Q: The target is an HTH marR-type domain-containing protein: MFGSARRAVLRLPGGVRFHTLFAAKRTAAGRGGRAQGKGARMPGRRSTVEAGDGLVAGLYRAATAVRQHLENTALRAAGLTWTSFGVLRVLLDGGQLESRHVAAAAGIAKGTLTGVVRTLEARGLLARIEHPDDGRLLLLALTGDGVELMRGLVPRFAAEEAFVSAGLSDAECGLVAAGLQQMVRQVQTCGEQRRLELLAGAPPARRRSGRRPGA

The starting binder is a nanobody, numbered sequentially along its chain: QVQLVESGGGSVQAGGSLRLSCAASGSFSKINEMGWYRQAPGKQRELVAAIYIAGYTKYADFVKGRFTISRDNAKNTVYLQMNSLKPEDTAVYYCKADVLRRRPGLTLKTYWGQGTQVTVSS

The predicted pose of the binder on its target:
Amino acid sequence: MFGSARRAVLRLPGGVRFHTLFAAKRTAAGRGGRAQGKGARMPGRRSTVEAGDGLVAGLYRAATAVRQHLENTALRAAGLTWTSFGVLRVLLDGGQLESRHVAAAAGIAKGTLTGVVRTLEARGLLARIEHPDDGRLLLLALTGDGVELMRGLVPRFAAEEAFVSAGLSDAECGLVAAGLQQMVRQVQTCGEQRRLELLAGAPPARRRSGRRPGA
Amino acid sequence: QVQLVESGGGSVQAGGSLRLSCAASGSFSKINEMGWYRQAPGKQRELVAAIYIAGYTKYADFVKGRFTISRDNAKNTVYLQMNSLKPEDTAVYYCKADVLRRRPGLTLKTYWGQGTQVTVSS
Repeated sequence: MFGSARRAVLRLPGGVRFHTLFAAKRTAAGRGGRAQGKGARMPGRRSTVEAGDGLVAGLYRAATAVRQHLENTALRAAGLTWTSFGVLRVLLDGGQLESRHVAAAAGIAKGTLTGVVRTLEARGLLARIEHPDDGRLLLLALTGDGVELMRGLVPRFAAEEAFVSAGLSDAECGLVAAGLQQMVRQVQTCGEQRRLELLAGAPPARRRSGRRPGA
Repeated sequence: QVQLVESGGGSVQAGGSLRLSCAASGSFSKINEMGWYRQAPGKQRELVAAIYIAGYTKYADFVKGRFTISRDNAKNTVYLQMNSLKPEDTAVYYCKADVLRRRPGLTLKTYWGQGTQVTVSS
């Protein structure tokens, strides 16, 4: 299991599921085709018909690009995906945690976690706690090999996180992070009710004709 | 089977120092992590410091640089140097070892010492 000179963790392919969003970057690629706002400067072109990314499409494009960059530059040599790295990071920070808490903190479904844990356990990077005090609890923890891998990897990953946001000020990063958190809250608190309303024939969500001043 | 024997507890005035020791003995293949937890009356047991086999350490936030964990691999012994002690550090300090086991799957078996009292007077 232990091999100090071996890079066995570098050979495992990883699944792809990611949750963490990033700050937008300095390129022009932040525009979405569905963004309400402006298309042309002419009055007849203030409709939603425009080229480029809207907010939601831009979010997906940015998340995909950032995930691919971070996986290619920081994670691939360790044989990790965004999702498997996320699980290891949660355990590095939290120590011994219930699997349900790991899934929640990593932002992934329980089924996804099960597969990731199996893969990471087979690599000797994490383990389950034998006979926990509460027999209903399924506890996970990093092994020494897992901690060693993550201690080397976290600084490299952090450097690439800084790279992907380098075109943004600290204030801009804060605004983007807050906006992303608000969208997650909207879906998590109101999303199920909205889904049920649509199944019952409720009209689509109301669009505002313009942006509220000062809000 | 792993047995953990703590030593080094006792009473000290605030600002003083103590050095705890915990020796692991018995039949085991690999100790993944050793560490110290503490429990004050009426409170839950909480992590103080831990050290992994590779030498990486972690500390609870309340330690704030006052404690240092170290390990003598040849003796399978972990130490906790506790400096600048405060009355709120008063607790029973427990040694913990997590031993890596090869079973169906990869598991950690947790062992605890009996605990050693640390009392810090103001």

A: All structures and mutation effects here are inferred from computer predictions, not measured.

Q: The first step makes N32D and Y56R in the binder. Is predicted binding preserved?

A: Preserved and improved, so this becomes the current lead. In CDR2, Y56 lies against target V147, E148 and R151; R56 forms a salt bridge with E148, despite the positive R151 nearby. In CDR1, D32 keeps asparagine's contacts with target T143 and G144 but loses the hydrogen bond to L142. The new bridge may help, though the pose shifts and neither mutation is tested alone.

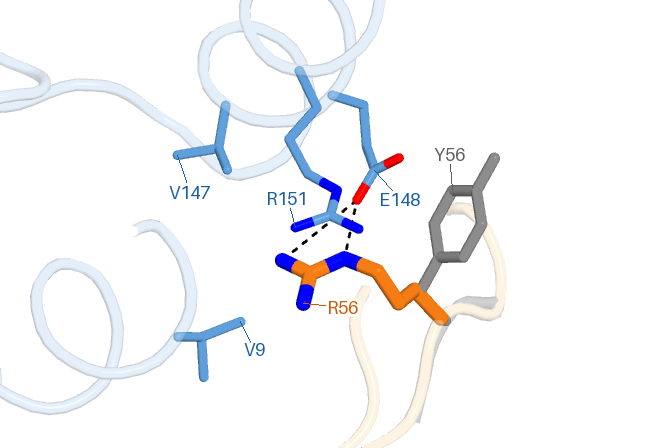
Y56R near target V147, E148 and R151, with the old side chain gray, the new one orange and target residues blue. In every panel, a dashed line is a polar contact in that particular model; the text counts only contacts that most of the models share.

Q: Say we add R102P and L106K. Predicted gain, loss, or no real change in binding?

A: A large loss. In the lead, both CDR3 residues hydrogen-bond to target E121, and L106 also nestles against G124 and A127. The variant cannot be placed reliably. Proline removes arginine's hydrogen-bonding groups and lysine brings charge to a packing site, so either could be responsible.

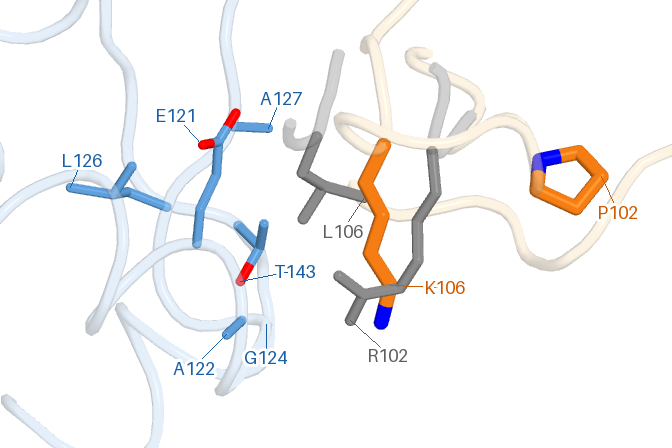
R102P and L106K beside target E121, G124 and A127.

Q: For D32L with L106F, which way does predicted binding move?

A: Sharply downward, with no dependable pose. Leucine's side chain cannot replace D32's hydrogen bond to the target's G144 backbone, and phenylalanine may fit poorly where L106 meets target G124 and A127.

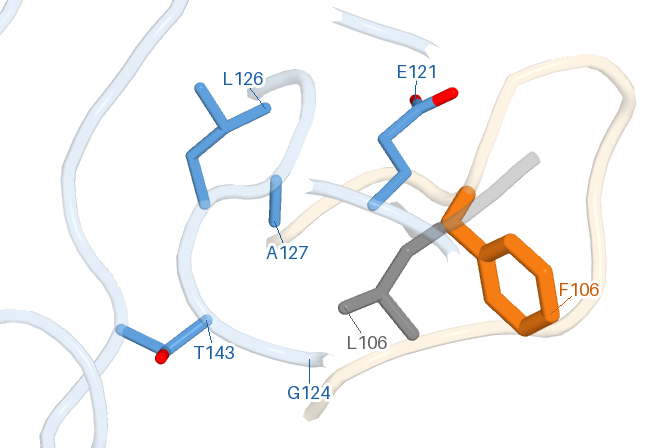
L106F overlaid on the lead's pose, near target E121, G124 and A127.

Q: Is modelled binding preserved with K30R and Y52M?

A: Yes, essentially preserved, and the lead stays. In CDR1, arginine keeps lysine's salt bridge to target D145. In CDR2, Y52 has no stable contact, and M52 only grazes target E148.

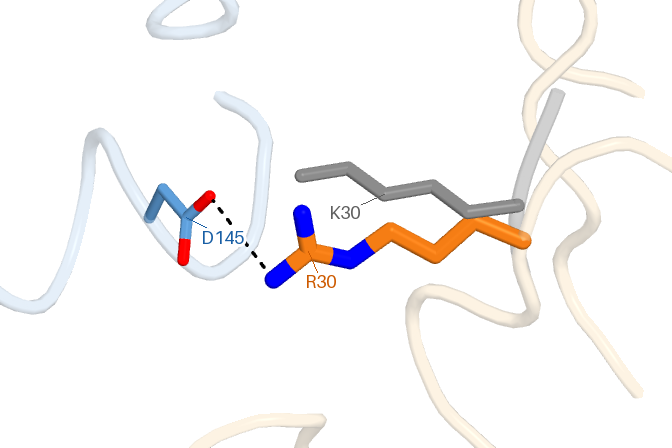
K30R beside target D145.

Q: Say we introduce D32Q and K96W. Gain, loss, or no real change?

A: A large predicted loss. Q32 still hydrogen-bonds to target G144 but leaves T143, while CDR3 position 96 has no stable contact before or after. The pose shifts, and binder R102 and L106 lose their hydrogen bonds to target E121.

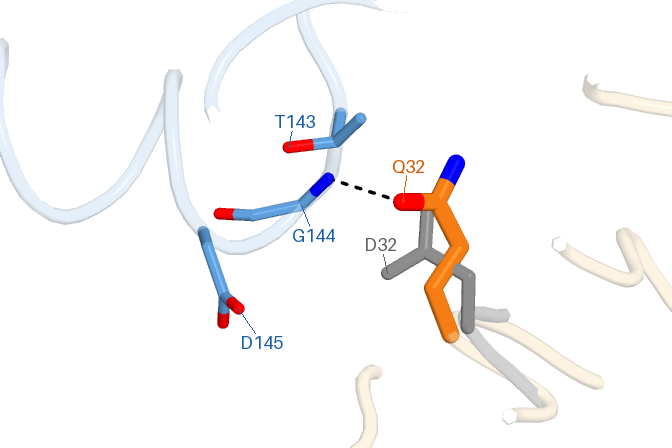
D32Q near target T143, G144 and D145.

Q: For D32H with T110L, what is the direction of any change?

A: Steeply downward in predicted binding, and the pose is uncertain. T110 in CDR3 has no lasting target contact, so suspicion falls on replacing the small, acidic D32 with a ring, though the pair leaves that unproven.

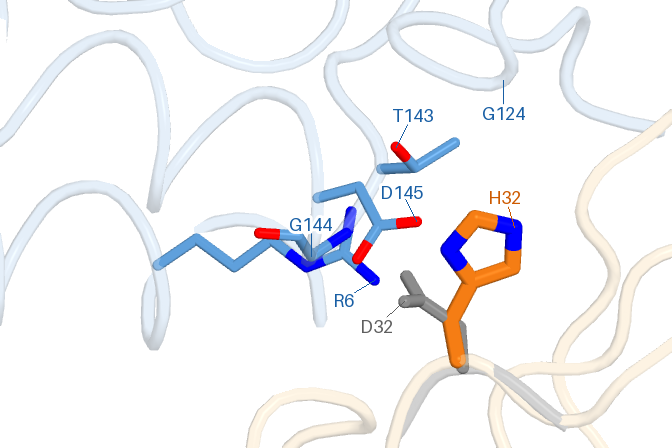
D32H overlaid on the lead's pose, near target R6, T143 and G144.

Q: With Y52M alone, is predicted binding preserved?

A: Preserved and improved, so the current lead now carries N32D, Y52M and Y56R. Where tyrosine has no stable contact, methionine rests against target F2 and G144, perhaps because a flexible chain settles where a rigid ring cannot. The contacts do not explain why it sits differently alongside K30R.

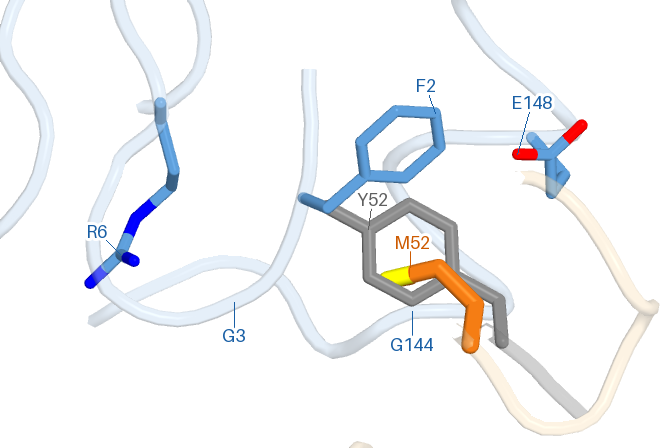
Y52M near target F2, G144 and E148.

Q: Suppose we add L108H. Gain, loss, or little change?

A: A large predicted loss. L108 in CDR3 pairs its backbone with target R128 and E130, as neighboring strands do, and lays its side chain against I129. Histidine contacts target T143 instead, and binder K109 loses its salt bridge to E130. Leucine's hydrophobic fit probably helps hold the pairing in place.

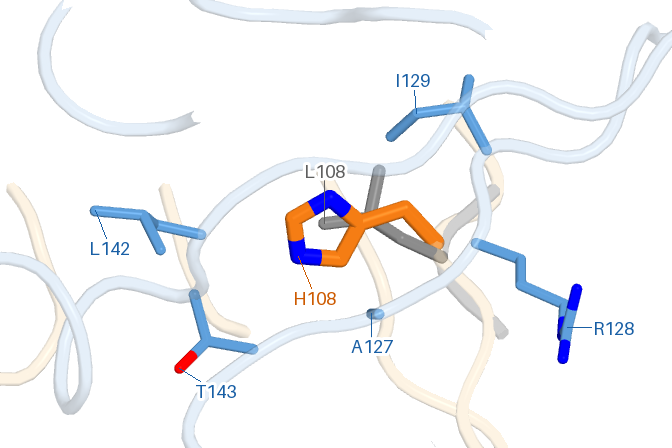
L108H near target R128, I129 and T143.

Q: Which direction does modelled binding take with D98R?

A: No clear change, so it is not kept. D98 in CDR3 has no stable partner in this lead, and arginine merely brushes target L142, which may be why the charge reversal is tolerated.

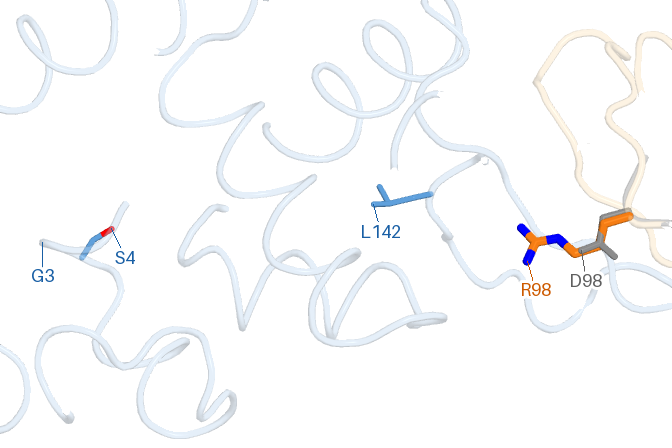
D98R near target G3, S4 and L142.

Q: Is predicted binding preserved with L108E?

A: No, it is greatly reduced. The backbone pairing and packing against target I129 give way to a hydrogen bond with the G144 backbone, in a different pose. A carboxylate seems ill suited to leucine's nonpolar site.

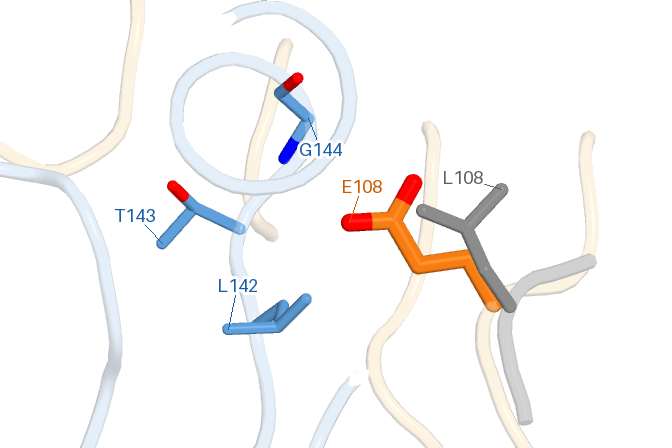
L108E near target L142, T143 and G144.

Q: Say we engineer in K58D and P104G. Gain, loss, or no real change?

A: A predicted gain, and both enter the current lead. In CDR2, K58 touches target M1, whereas D58 only skims A8 and V9. CDR3 position 104 has no stable contact either way. The pose shifts, however: binder D32 and D98 gain salt bridges to target R6, and framework Y37 hydrogen-bonds to the target's G3 backbone. The benefit looks indirect and cannot be assigned to either mutation.

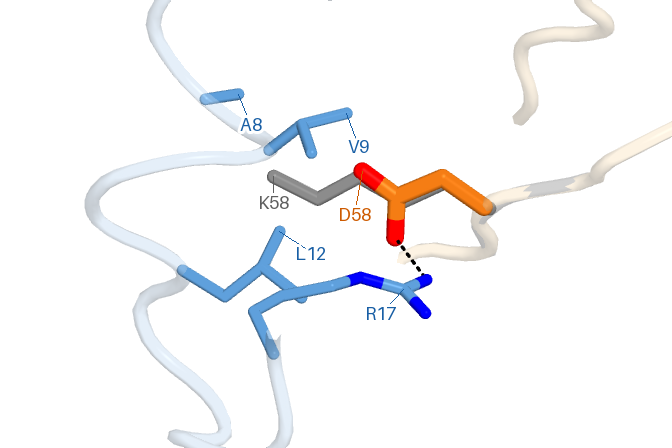
K58D near target A8 and V9.

Q: For R56H with L108H, which way does predicted binding go?

A: Far downward. H56 makes a hydrogen bond to target E148 in place of the salt bridge. H108 still touches target I129 and pairs with R128, but no longer with E130. Since L108H fares badly alone in an earlier lead, the cost of R56H is unclear.

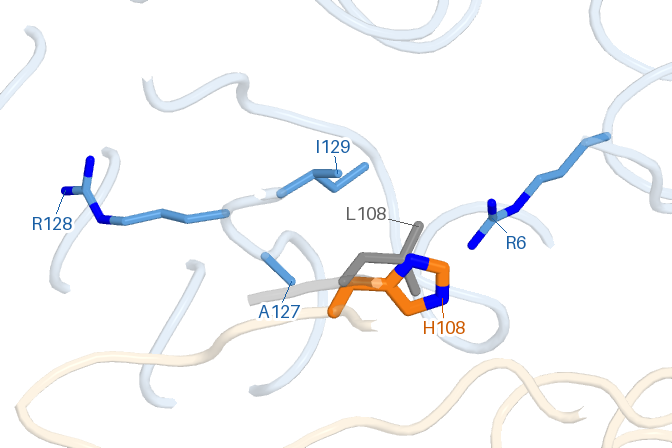
L108H near target A127, R128 and I129.

Q: Does predicted binding survive K30H with D32Y?

A: No, it falls steeply, and no reliable pose emerges. Mostly neutral histidine is probably a poor substitute for K30 opposite target D145, and bulky tyrosine lacks the charge that pairs D32 with target R6.

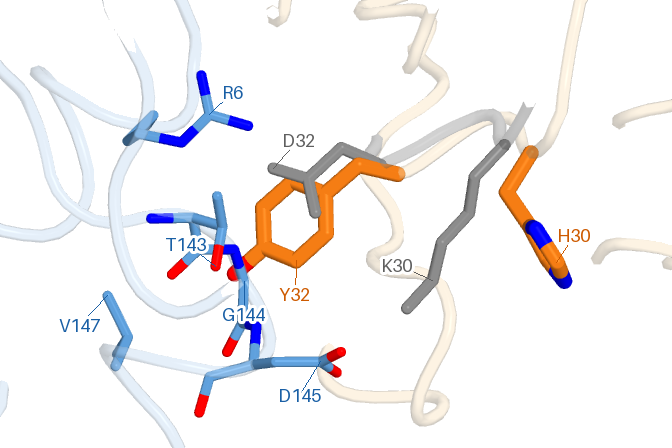
K30H and D32Y overlaid on the lead's pose, near target R6, T143 and D145.

Q: Suppose we make L108Y. Gain, loss, or no real change?

A: A large predicted loss. Tyrosine keeps the backbone pairing and the contact with target I129, and also reaches A127 and T143. But the pose shifts, and binder D32 loses target R6 and T143. The larger ring may win its contacts at D32's expense.

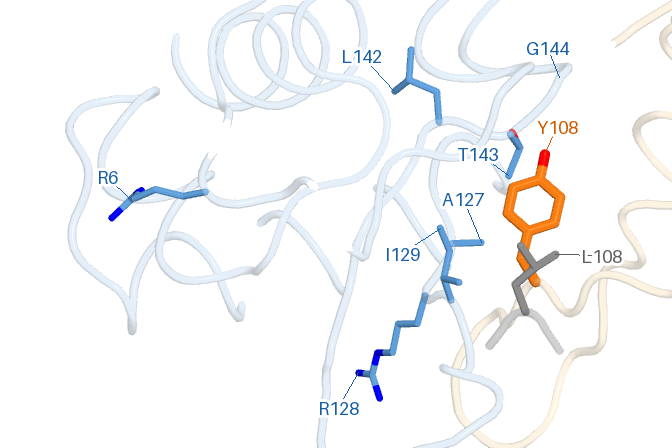
L108Y near target A127, I129 and T143.

Q: For D58L, what is the direction of any predicted change?

A: Neither up nor down, and the lead stays. Where aspartate hardly reaches the target, leucine finds the target's hydrophobic F18 and L21. The shifted pose gives up the salt bridges to target R6, so the effects may cancel.

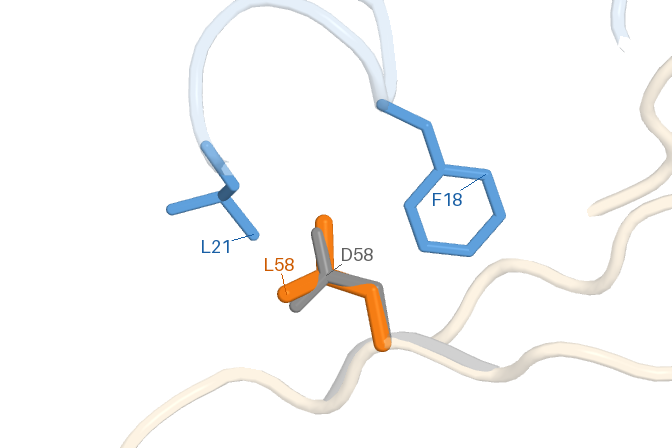
D58L beside target F18 and L21.

Q: Is modelled binding preserved with L106Y?

A: No, it is much reduced. Tyrosine retains the contacts with target G124, A127 and R128 but loses E121, as does binder R102. The ring may be too large to seat the loop as leucine does.

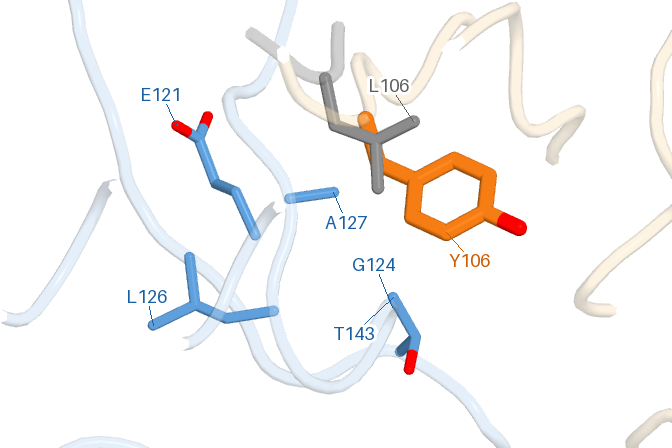
L106Y near target E121, G124 and A127.

Q: Say we introduce R56P and L106P. Gain, loss, or no real change?

A: A large predicted loss, without a trustworthy pose. P56 cannot form a salt bridge with target E148, and P106 lacks the backbone NH that pairing along the target may need.

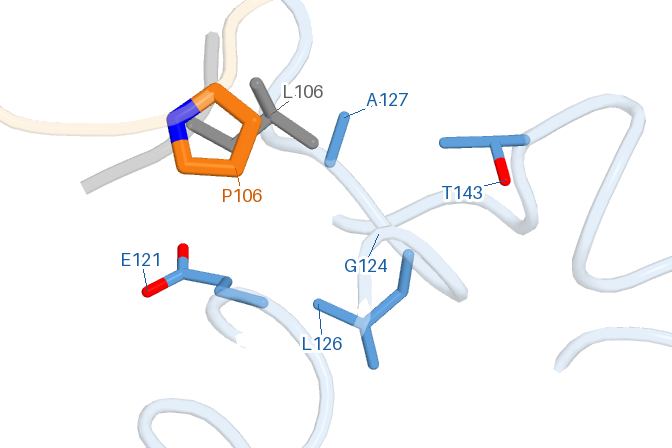
L106P near target E121, G124 and A127.

Q: For K30R with D98I, where does predicted binding head?

A: Downward. R30 keeps the bridge to target D145, but I98 loses the one to R6, and binder D32 also parts from R6 as the pose shifts. The missing acid is a plausible cause, though K30R may contribute. D98R is tolerated earlier, but in a lead without that bridge.

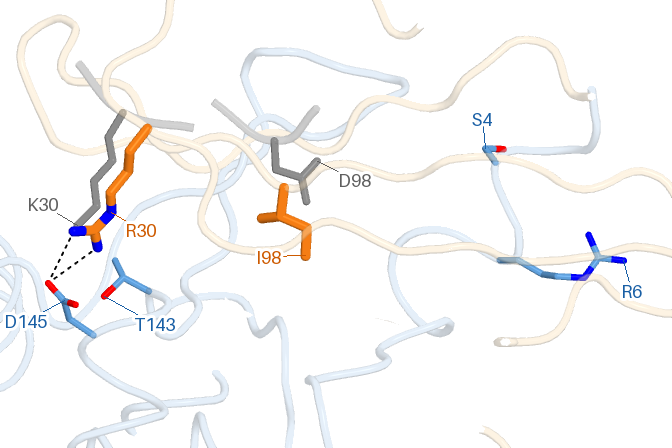
K30R and D98I near target R6, T143 and D145.

Q: Which design comes out best overall?

A: The one carrying N32D, Y52M, Y56R, K58D and P104G. It is predicted to bind far better than the start, with a confidently modelled interface: QVQLVESGGGSVQAGGSLRLSCAASGSFSKIDEMGWYRQAPGKQRELVAAIMIAGRTDYADFVKGRFTISRDNAKNTVYLQMNSLKPEDTAVYYCKADVLRRRGGLTLKTYWGQGTQVTVSS

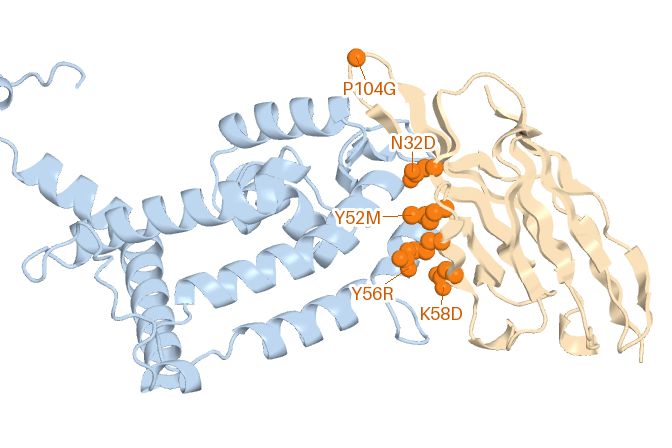
The final complex, with the target pale blue, the binder pale orange and the mutated side chains as orange spheres.

Q: What does this target want from a binder?

A: The predictions favor a CDR3 that pairs its backbone with target R128 and E130, with leucine at binder 106 against E121, G124 and A127, and at 108 against I129. Around it they favor complementary charges: binder D32 and D98 facing target R6, and binder K30, R56 and K109 facing target D145, E148 and E130, respectively. Flexible methionine suits binder 52, while 58 accepts aspartate or leucine.

They argue against tyrosine at 106 or 108 and against histidine or glutamate at 108. Every variant replacing D32 also fares far worse, though each carries a second mutation. New local contacts appear to be worth little when they displace the existing network.